A nanobody against a PemK/MazF family toxin

A leucine on a surface loop offers a hydrophobic foothold on the target, a bacterial PemK/MazF family toxin from a type II toxin-antitoxin system. The binder is a 121-residue nanobody. All structures here are computed, and each verdict on binding is a prediction drawn from a modeled interface, not a measurement.

Target sequence: MLYRRGDVVLALFPNADLRTAKRRPVLIVQADNLGTGLGQTITAMITSNLARAGHPSRVFVSLATPEGQQTRLLADSVIMTDNLVTLLEVEIDRKIGTWSNMARVDAAIKYTLAIPSTGRTAKYQKKF

Starting nanobody: EVQLVESGGGLVQPGGSLRLSCAASGFTDDEYASGWFRQAPGQEREFVAAIDWERDYEDYSDSAEGRFTISRDNAKNTVYLQMNSLKPEDTGVYFCARRYFSRSGRLEWVWGQGTQVTVSS

Backbone model:
Amino acid sequence: MLYRRGDVVLALFPNADLRTAKRRPVLIVQADNLGTGLGQTITAMITSNLARAGHPSRVFVSLATPEGQQTRLLADSVIMTDNLVTLLEVEIDRKIGTWSNMARVDAAIKYTLAIPSTGRTAKYQKKF
Amino acid sequence: EVQLVESGGGLVQPGGSLRLSCAASGFTDDEYASGWFRQAPGQEREFVAAIDWERDYEDYSDSAEGRFTISRDNAKNTVYLQMNSLKPEDTGVYFCARRYFSRSGRLEWVWGQGTQVTVSS
């Protein structure tokens, strides 16, 4: 596969008119070398809508930081682990950058999918 | 040296339209993106729209989505912001900006001086 976990890529998404498409950034979150033999990958959508940037399912990307700058995103953005999309590799236009802090993404995915963290049950309390 | 010159601001009634222009001089090959920001009195400068100069990739703030359109004319080295259905809350100084990677690898900004947009009845 041409893309690796942590790559920020532009993917083609159909507009509501079903005749045109727009390029949107997504983060590759599927494990490298998953080995399914399918021409697809799991991604998290990225948005510049910051309204829910602080939610535990979301990861804020600041273009003021070196790690944010490496993404090549056009604005401060949010990686949405509550919006996971499986894309065909042919729907991916190209890589534009990388997000290096995948530990934050991992934590957000675990929260979104209700996957326990080490020690979480002993310390768990509502965080909303 | 790189200069960005905005134009097209003015006074307009609610529901009206304006087209802002941002002409660049002296800046060609290291640009990564161009965009528009705005600042209302007493507020921080906020993102409005951006376009990837070479990749036909655009992004908009929620307040701009559906009403504003960013575009570019590479031959004129000019970026435009078409603003439709203007509201009083769109009032502010609109700044053009360009983003490029410096020799140190940092993302840098060059700003224009701004153009005033006033939406009032």
């Amino acid at each position: 596969m041409l893309y690796r976990r942590g790559d920020v890529v532009l993917a083609l998404f159909p507009n509501a008119d079903l005749r045109t498409a727009k390029r949107r950034p997504v983060l590759i979150v599927q494990a490298d070398n998953l080995g399914t033999g399918l021409g697809q990958t799991i991604t998290a959508m990225i948005t510049s809508n910051l309204a829910r940037a602080g939610h535990p399912s979301r990861v804020f990307v600041s273009l003021a930081t070196p790690e944010g700058q490496q993404t090549r995103l056009l604005a401060d953005s949010v990686i949405m682990t509550d919006n996971l999309v499986t894309l065909l590799e042919v729907e991916i236009d190209r890589k534009i950058g990388t997000w290096s802090n995948m530990a934050r993404v991992d934590a957000a995915i675990k929260y979104t999918l209700a996957i326990p963290s080490t020690g979480r049950t002993a310390k768990y309390q509502k965080k909303f | 040296e790189v200069q960005l010159v905005e134009s097209g601001g003015g006074l307009v009634q609610p529901g009206g339209s304006l087209r802002l222009s941002c002409a660049a001089s002296g800046f060609t090959d290291d640009e990564y993106a161009s965009g528009w920001f705005r600042q209302a009195p007493g507020q921080e400068r906020e993102f409005v729209a951006a376009i990837d100069w070479e990749r036909d990739y655009e992004d908009y703030s929620d307040s701009a989505e559906g009403r504003f359109t960013i575009s570019r004319d590479n031959a004129k080295n000019t970026v435009y912001l078409q603003m439709n259905s203007l509201k009083p809350e769109d009032t502010g100084v609109y700044f053009c900006a360009r983003r490029y990677f410096s020799r140190s690898g940092r993302l840098e900004w060059v700003w224009g001086q701004g153009t005033q947009v006033t939406v009032s009845s």

Numbering is sequential along each chain and follows no antibody scheme. The leucine is target L74, and the binder's A50, Y57 and D59, all in CDR2, gather around it. The starting design serves as the current lead until a candidate improves on it.

1. The first candidate makes the CDR2 changes Y57W and D59T. Y57 lies against target L10, P25 and L74, while D59 touches L74 and hydrogen-bonds to target S48. The pair is predicted to compromise affinity for the target. No reliable binding pose emerges. The larger ring may fit poorly, or threonine may fail to reach S48.

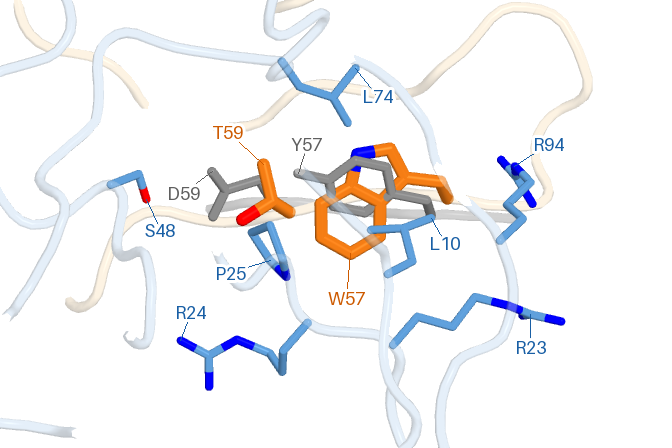
Y57W and D59T near target L10, P25, S48 and L74, with old side chains gray, new ones orange and target residues blue. Throughout, dashed lines are the polar contacts of just the one model drawn; the discussion ignores those that don't recur across predictions.

2. Y57F comes with R99S and G105N in CDR3. Y57 occupies the hydrophobic patch, R99 grazes target L63, L73 and L74, and G105 has no consistent partner. This binder is expected to stick to the target far worse than the current lead. Its placement is uncertain, so the cost could lie in losing the tyrosine hydroxyl, the long arginine or the flexibility of glycine.

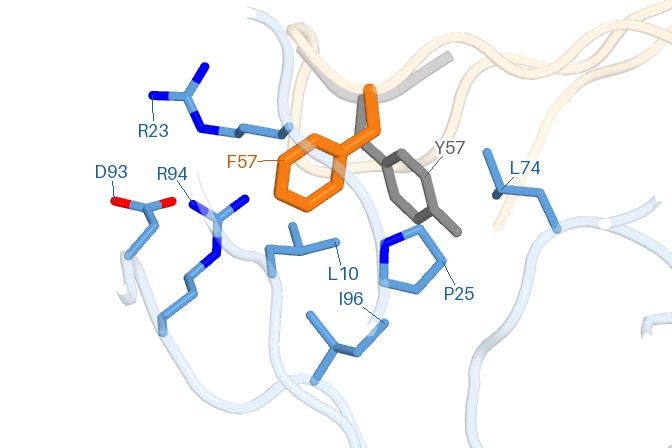
Y57F overlaid on the earlier pose, near target L10, P25 and L74.

3. D29F in CDR1 and R106L in CDR3 replace charged residues that have no lasting contact with the target. The candidate is predicted to outbind the current lead, and both changes carry forward. L106 now rests against target Q69 and framework F47 gains contact with target S48, while F29 stays unengaged. Leucine plausibly suits the methylene groups of Q69, although its effect is not isolated.

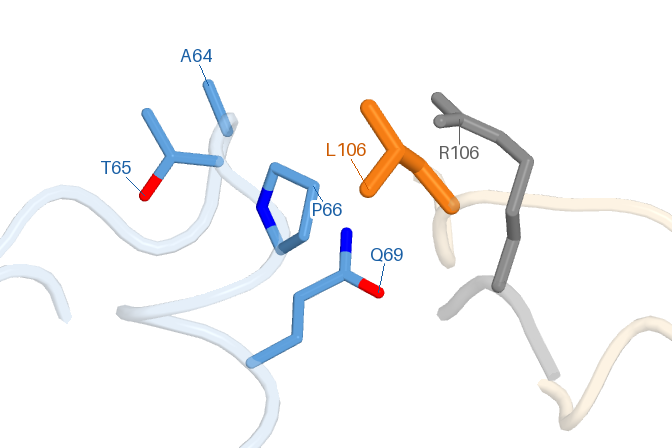
R106L beside target P66 and Q69.

4. A50M enlarges a CDR2 residue that touches target L74, and L106T alters the residue against target Q69. These changes sharply reduce predicted affinity. The model cannot place the binder with confidence. Methionine may crowd a space suited to a methyl group, and threonine offers Q69 less nonpolar surface.

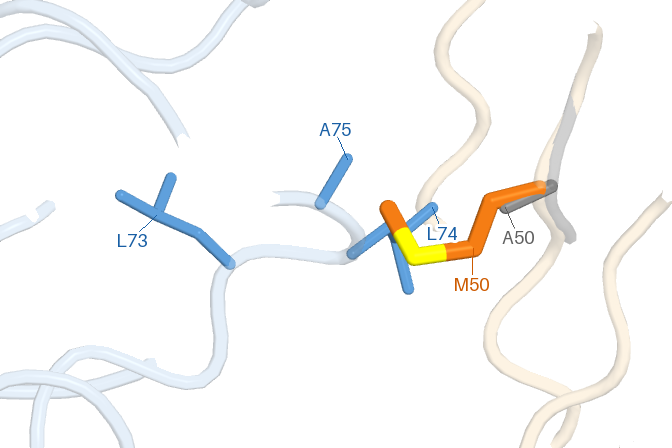
A50M overlaid on the earlier pose, near target L73, L74 and A75.

5. The next candidate combines D56W, R99L and L106T. In CDR2, D56 forms a salt bridge with target R94, and its backbone hydrogen-bonds to target R23. R99 brushes target L63 and Q69, and L106 leans on Q69. This binder is modeled as holding far less well than the current lead. No dependable pose results. Tryptophan cannot form the salt bridge, which may be part of the cost.

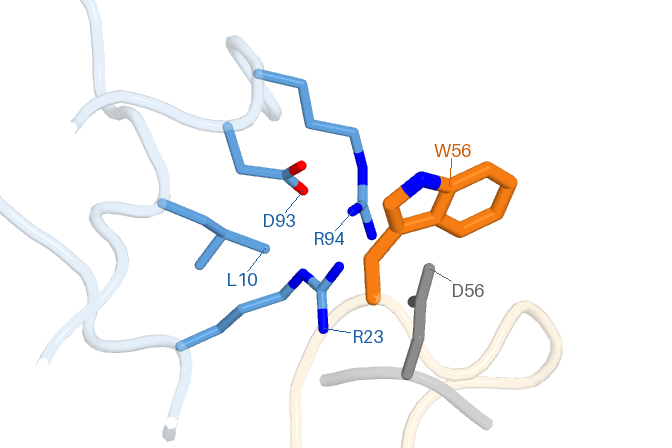
D56W overlaid on the earlier pose, near target R23, D93 and R94.

6. D56Y and R99W put aromatic rings in place of the acid paired with target R94 and the arginine near target L63 and Q69. The candidate is predicted to underperform the current lead. Y56 lies against R94 without a salt bridge, and W99 only skims target L74. Binder D59 gains a salt bridge with target R24, apparently too little compensation.

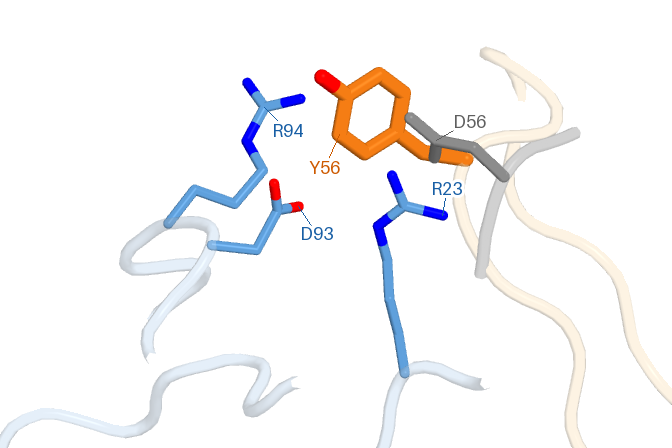
D56Y beside target R23, D93 and R94.

7. D56Y is now paired with L106H, changing the partners of target R23, R94 and Q69. The changes lower computed affinity. Y56 makes only glancing contact with R23, as does H106 with Q69. Since R99 is intact here, the result suggests that the acid at 56, the leucine at 106 or both are useful.

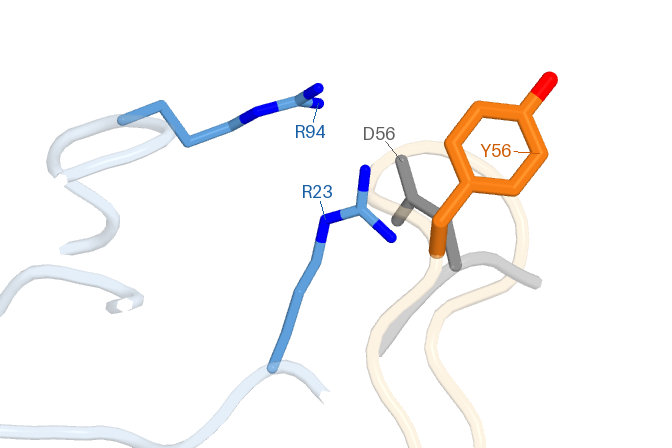
D56Y beside target R23 and R94.

8. Y32L in CDR1 accompanies R99L. Y32 rests on target R72 and hydrogen-bonds to the backbone of R72 and L73, while R99 lightly touches target L63 and Q69. The binder bearing these leucines is expected to stick much more weakly than the current lead. Its pose is unresolved. Leucine side chains cannot donate hydrogen bonds, which could matter at either position.

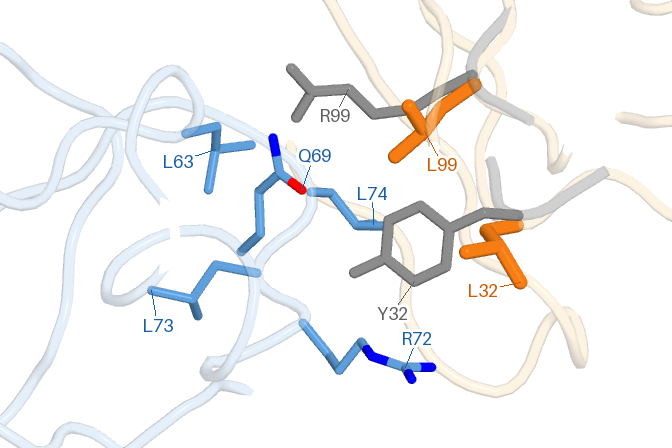
Y32L and R99L overlaid on the earlier pose, near target L63, Q69, R72 and L73.

9. A33P, E54S and R99F alter CDR1, CDR2 and CDR3 respectively. A33 grazes target L74, E54 has no regular partner, and R99 brushes target L63 and Q69. The candidate is predicted to fall far short of the current lead. With no trustworthy pose, contacts cannot show which change is responsible.

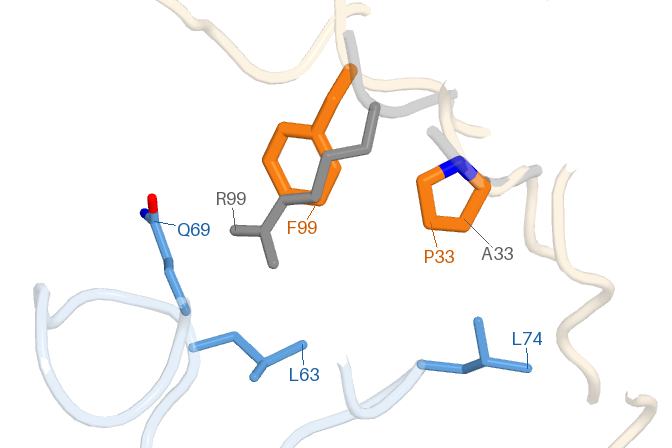
R99F and A33P overlaid on the earlier pose, near target L63, Q69 and L74.

10. A33P and E54S return with E58T in CDR2. A33 only just reaches target L74, E54 is unengaged, and E58 skims target R23 and L74. The changes greatly boost predicted affinity, and all three enter the current lead. P33 presses against L74 and S54 hydrogen-bonds to target R94, while T58 remains peripheral. Binder D56 adds a salt bridge with R23, although Y32 loses its hold on target R72. Proline probably covers the leucine better, and the small serine may fit more easily beside R94. The contrast with candidate 9 points to harm from R99F, help from E58T, or both.

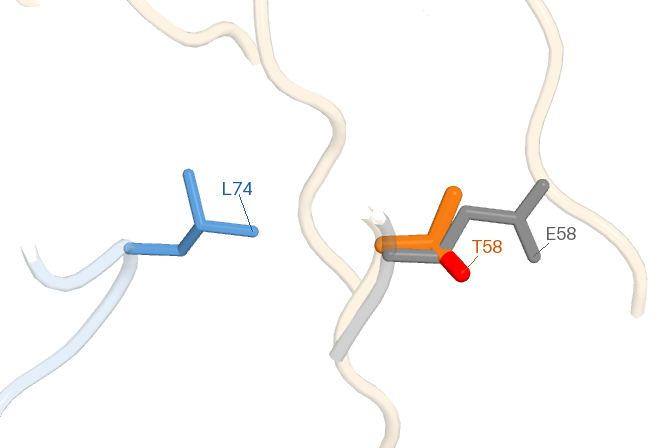
E58T beside target L74.

11. E31D in CDR1 and Y100R in CDR3 change residues with no persistent target contact. This binder is expected to stick less well than the current lead. Neither new side chain engages the target, but binder F47 loses contact with target S48. The effect may be indirect, perhaps through loop shape.

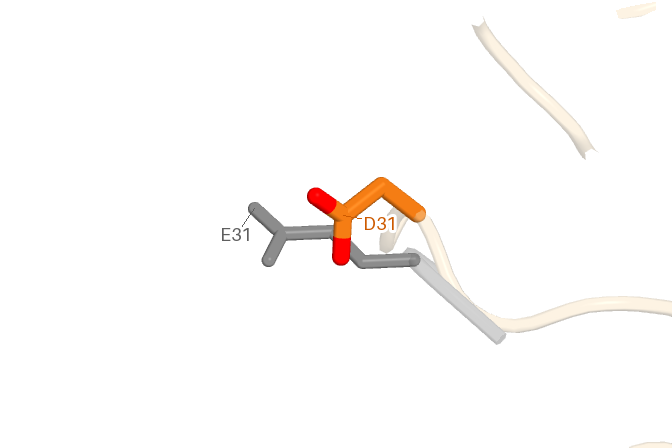
E31D, with no target residue near enough to draw.

12. R99F and F101P both fall in CDR3. In the current lead, R99 lies along target L63 and hydrogen-bonds to its backbone, whereas F101 has no stable partner. The candidate is predicted to underperform the current lead by a wide margin. No convincing pose is found. A phenyl ring cannot supply arginine's hydrogen bond, and proline may also distort the loop.

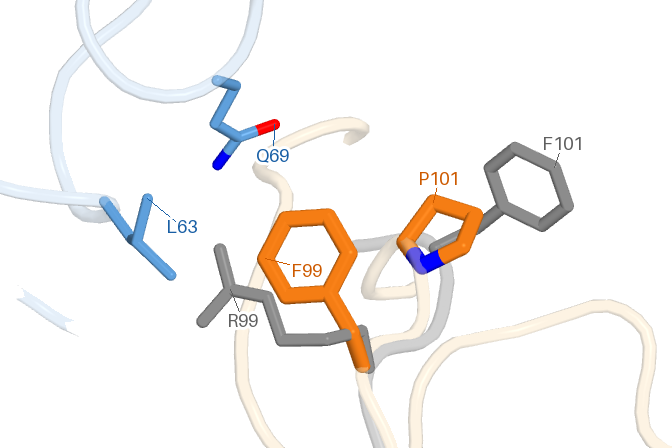
R99F and F101P overlaid on the earlier pose, near target L63 and Q69.

13. D30N in CDR1 joins R99F and F101P. Of the old residues, only R99 holds the target, at L63. The changes severely compromise modeled affinity. The pose is again uncertain, and neutralizing D30 evidently does not offset the CDR3 pair.

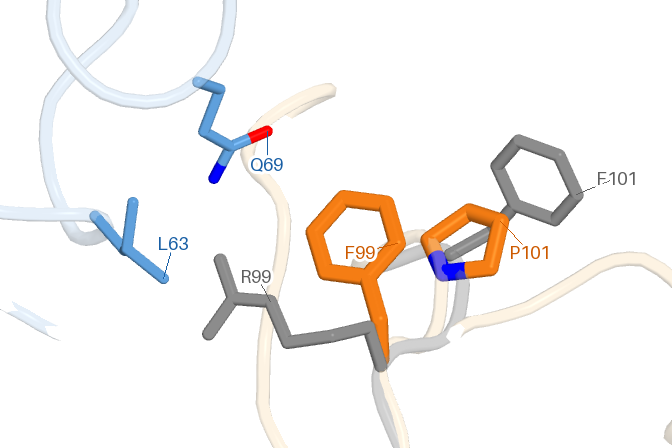
R99F and F101P from this candidate on the earlier pose, beside target L63 and Q69.

14. W53P changes a CDR2 residue without a steady partner, and R99F replaces the arginine bonded to target L63. This binder is predicted to hold far more weakly than the current lead. It cannot be placed reliably. F101 is retained this time, so suspicion grows around R99F.

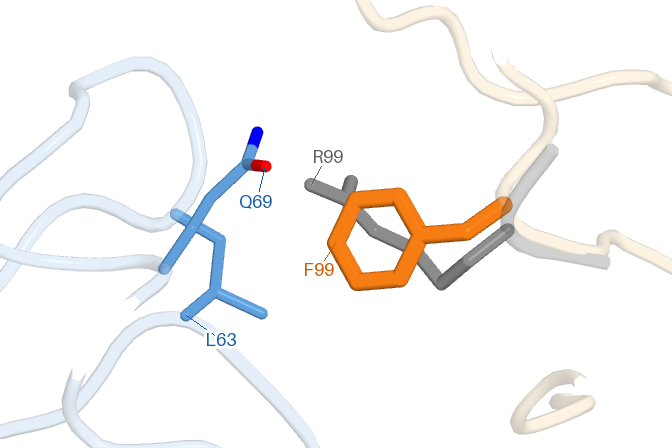
R99F overlaid on the earlier pose, near target L63 and Q69.

15. R99F and Y100R in effect move the arginine one place along CDR3, from the position touching target L63 to one with no regular contact. The candidate is computed to trail the current lead badly. No clear pose emerges, which suggests that a neighboring positive charge cannot stand in for R99.

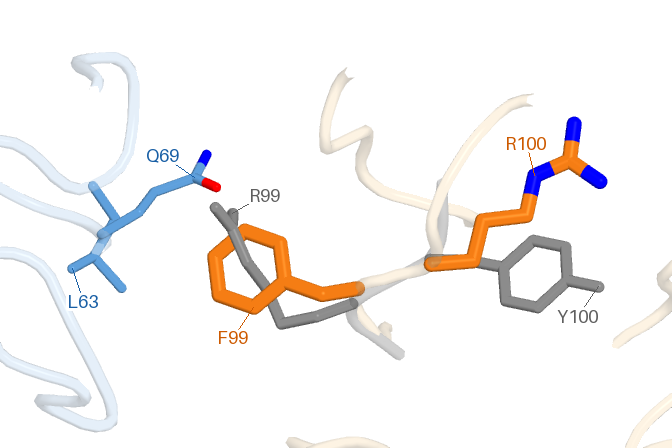
R99F and Y100R overlaid on the earlier pose, near target L63 and Q69.

16. S34D in CDR1 accompanies W53P, and neither old residue consistently touches the target. The pair raises predicted affinity, and both changes join the current lead. D34 and P53 also lack steady contacts, so the interface does not explain the gain, though loop shape might. W53P is tolerated here, which further implicates R99F in candidate 14.

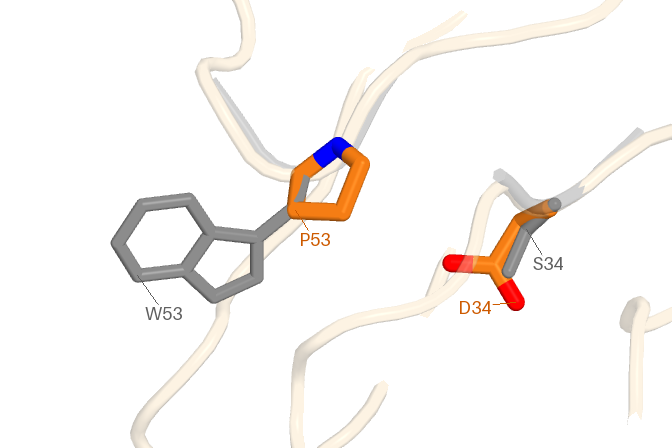
S34D and W53P, with no target residue near enough to draw.

17. S54D, D56N and Y57A all lie in CDR2. S54 hydrogen-bonds to target R94, D56 forms salt bridges with target R23 and R94 close to the like-charged D93, and Y57 covers target L10, L74 and I96. This binder is expected to stick far worse than the current lead. Its position is poorly defined. Alanine probably leaves the hydrophobic patch bare, and any relief from repulsion by D93 would come at the price of D56's salt bridges.

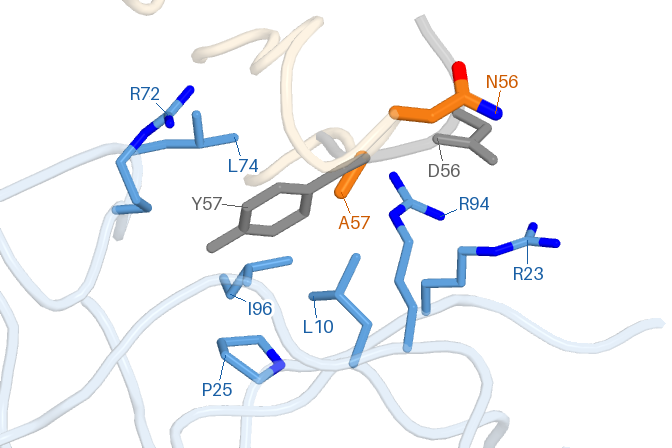
Y57A and D56N overlaid on the earlier pose, near target L10, R23, L74, R94 and I96.

18. E31D and R99F come with S102G in CDR3. E31 and S102 have no lasting partners, while R99 bonds to the backbone of target L63. The candidate is predicted to rank far below the current lead. No reliable pose is obtained, as in every other candidate carrying R99F, making that change the likeliest cause.

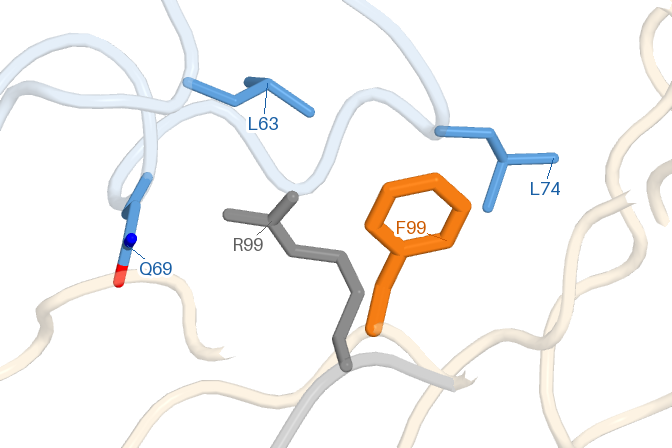
R99F overlaid on the earlier pose, near target L63, Q69 and L74.

Candidate 16 is the best design overall, carrying D29F, A33P, S34D, W53P, E54S, E58T and R106L. It is predicted to bind far better than the starting nanobody, and its interface is modeled with confidence.

Final sequence: EVQLVESGGGLVQPGGSLRLSCAASGFTFDEYPDGWFRQAPGQEREFVAAIDPSRDYTDYSDSAEGRFTISRDNAKNTVYLQMNSLKPEDTGVYFCARRYFSRSGLLEWVWGQGTQVTVSS

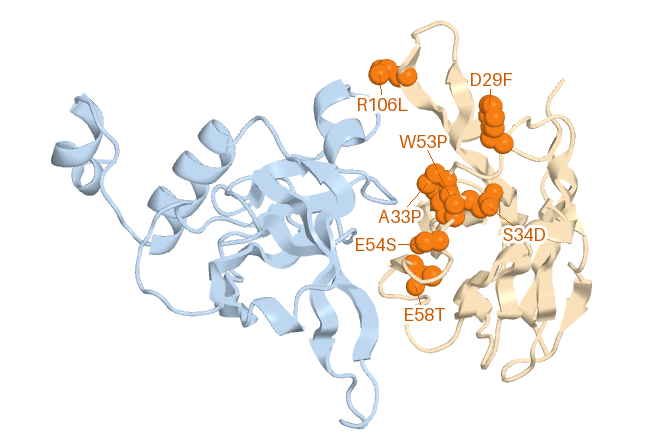
The final complex, with the target pale blue, the binder pale orange and side chains that differ from the start as orange spheres.

The predictions favor a binder that surrounds target L74 with compact nonpolar residues, P33 and A50, and with a tyrosine at 57 that also reaches target L10 and I96. The basic pair of target R23 and R94 suits an acid at 56, with a small hydrogen-bonding residue at 54. In CDR3, the models prefer arginine at 99 for the backbone of target L63 and leucine at 106 against target P66 and Q69, while the backbone of binder L107 bonds to Q69. Binder D59 and the framework complete the interface: D59 hydrogen-bonds to target S48, F47 rests on target S48 and A75, D62 bonds to target N49, and E65 pairs with target K22.

The predictions argue against replacing R99 or Y57, removing the charge at 56, enlarging A50 or making position 106 polar. Every change is tested alongside others, so these preferences are inferences, of which keeping R99 has the most repeated support.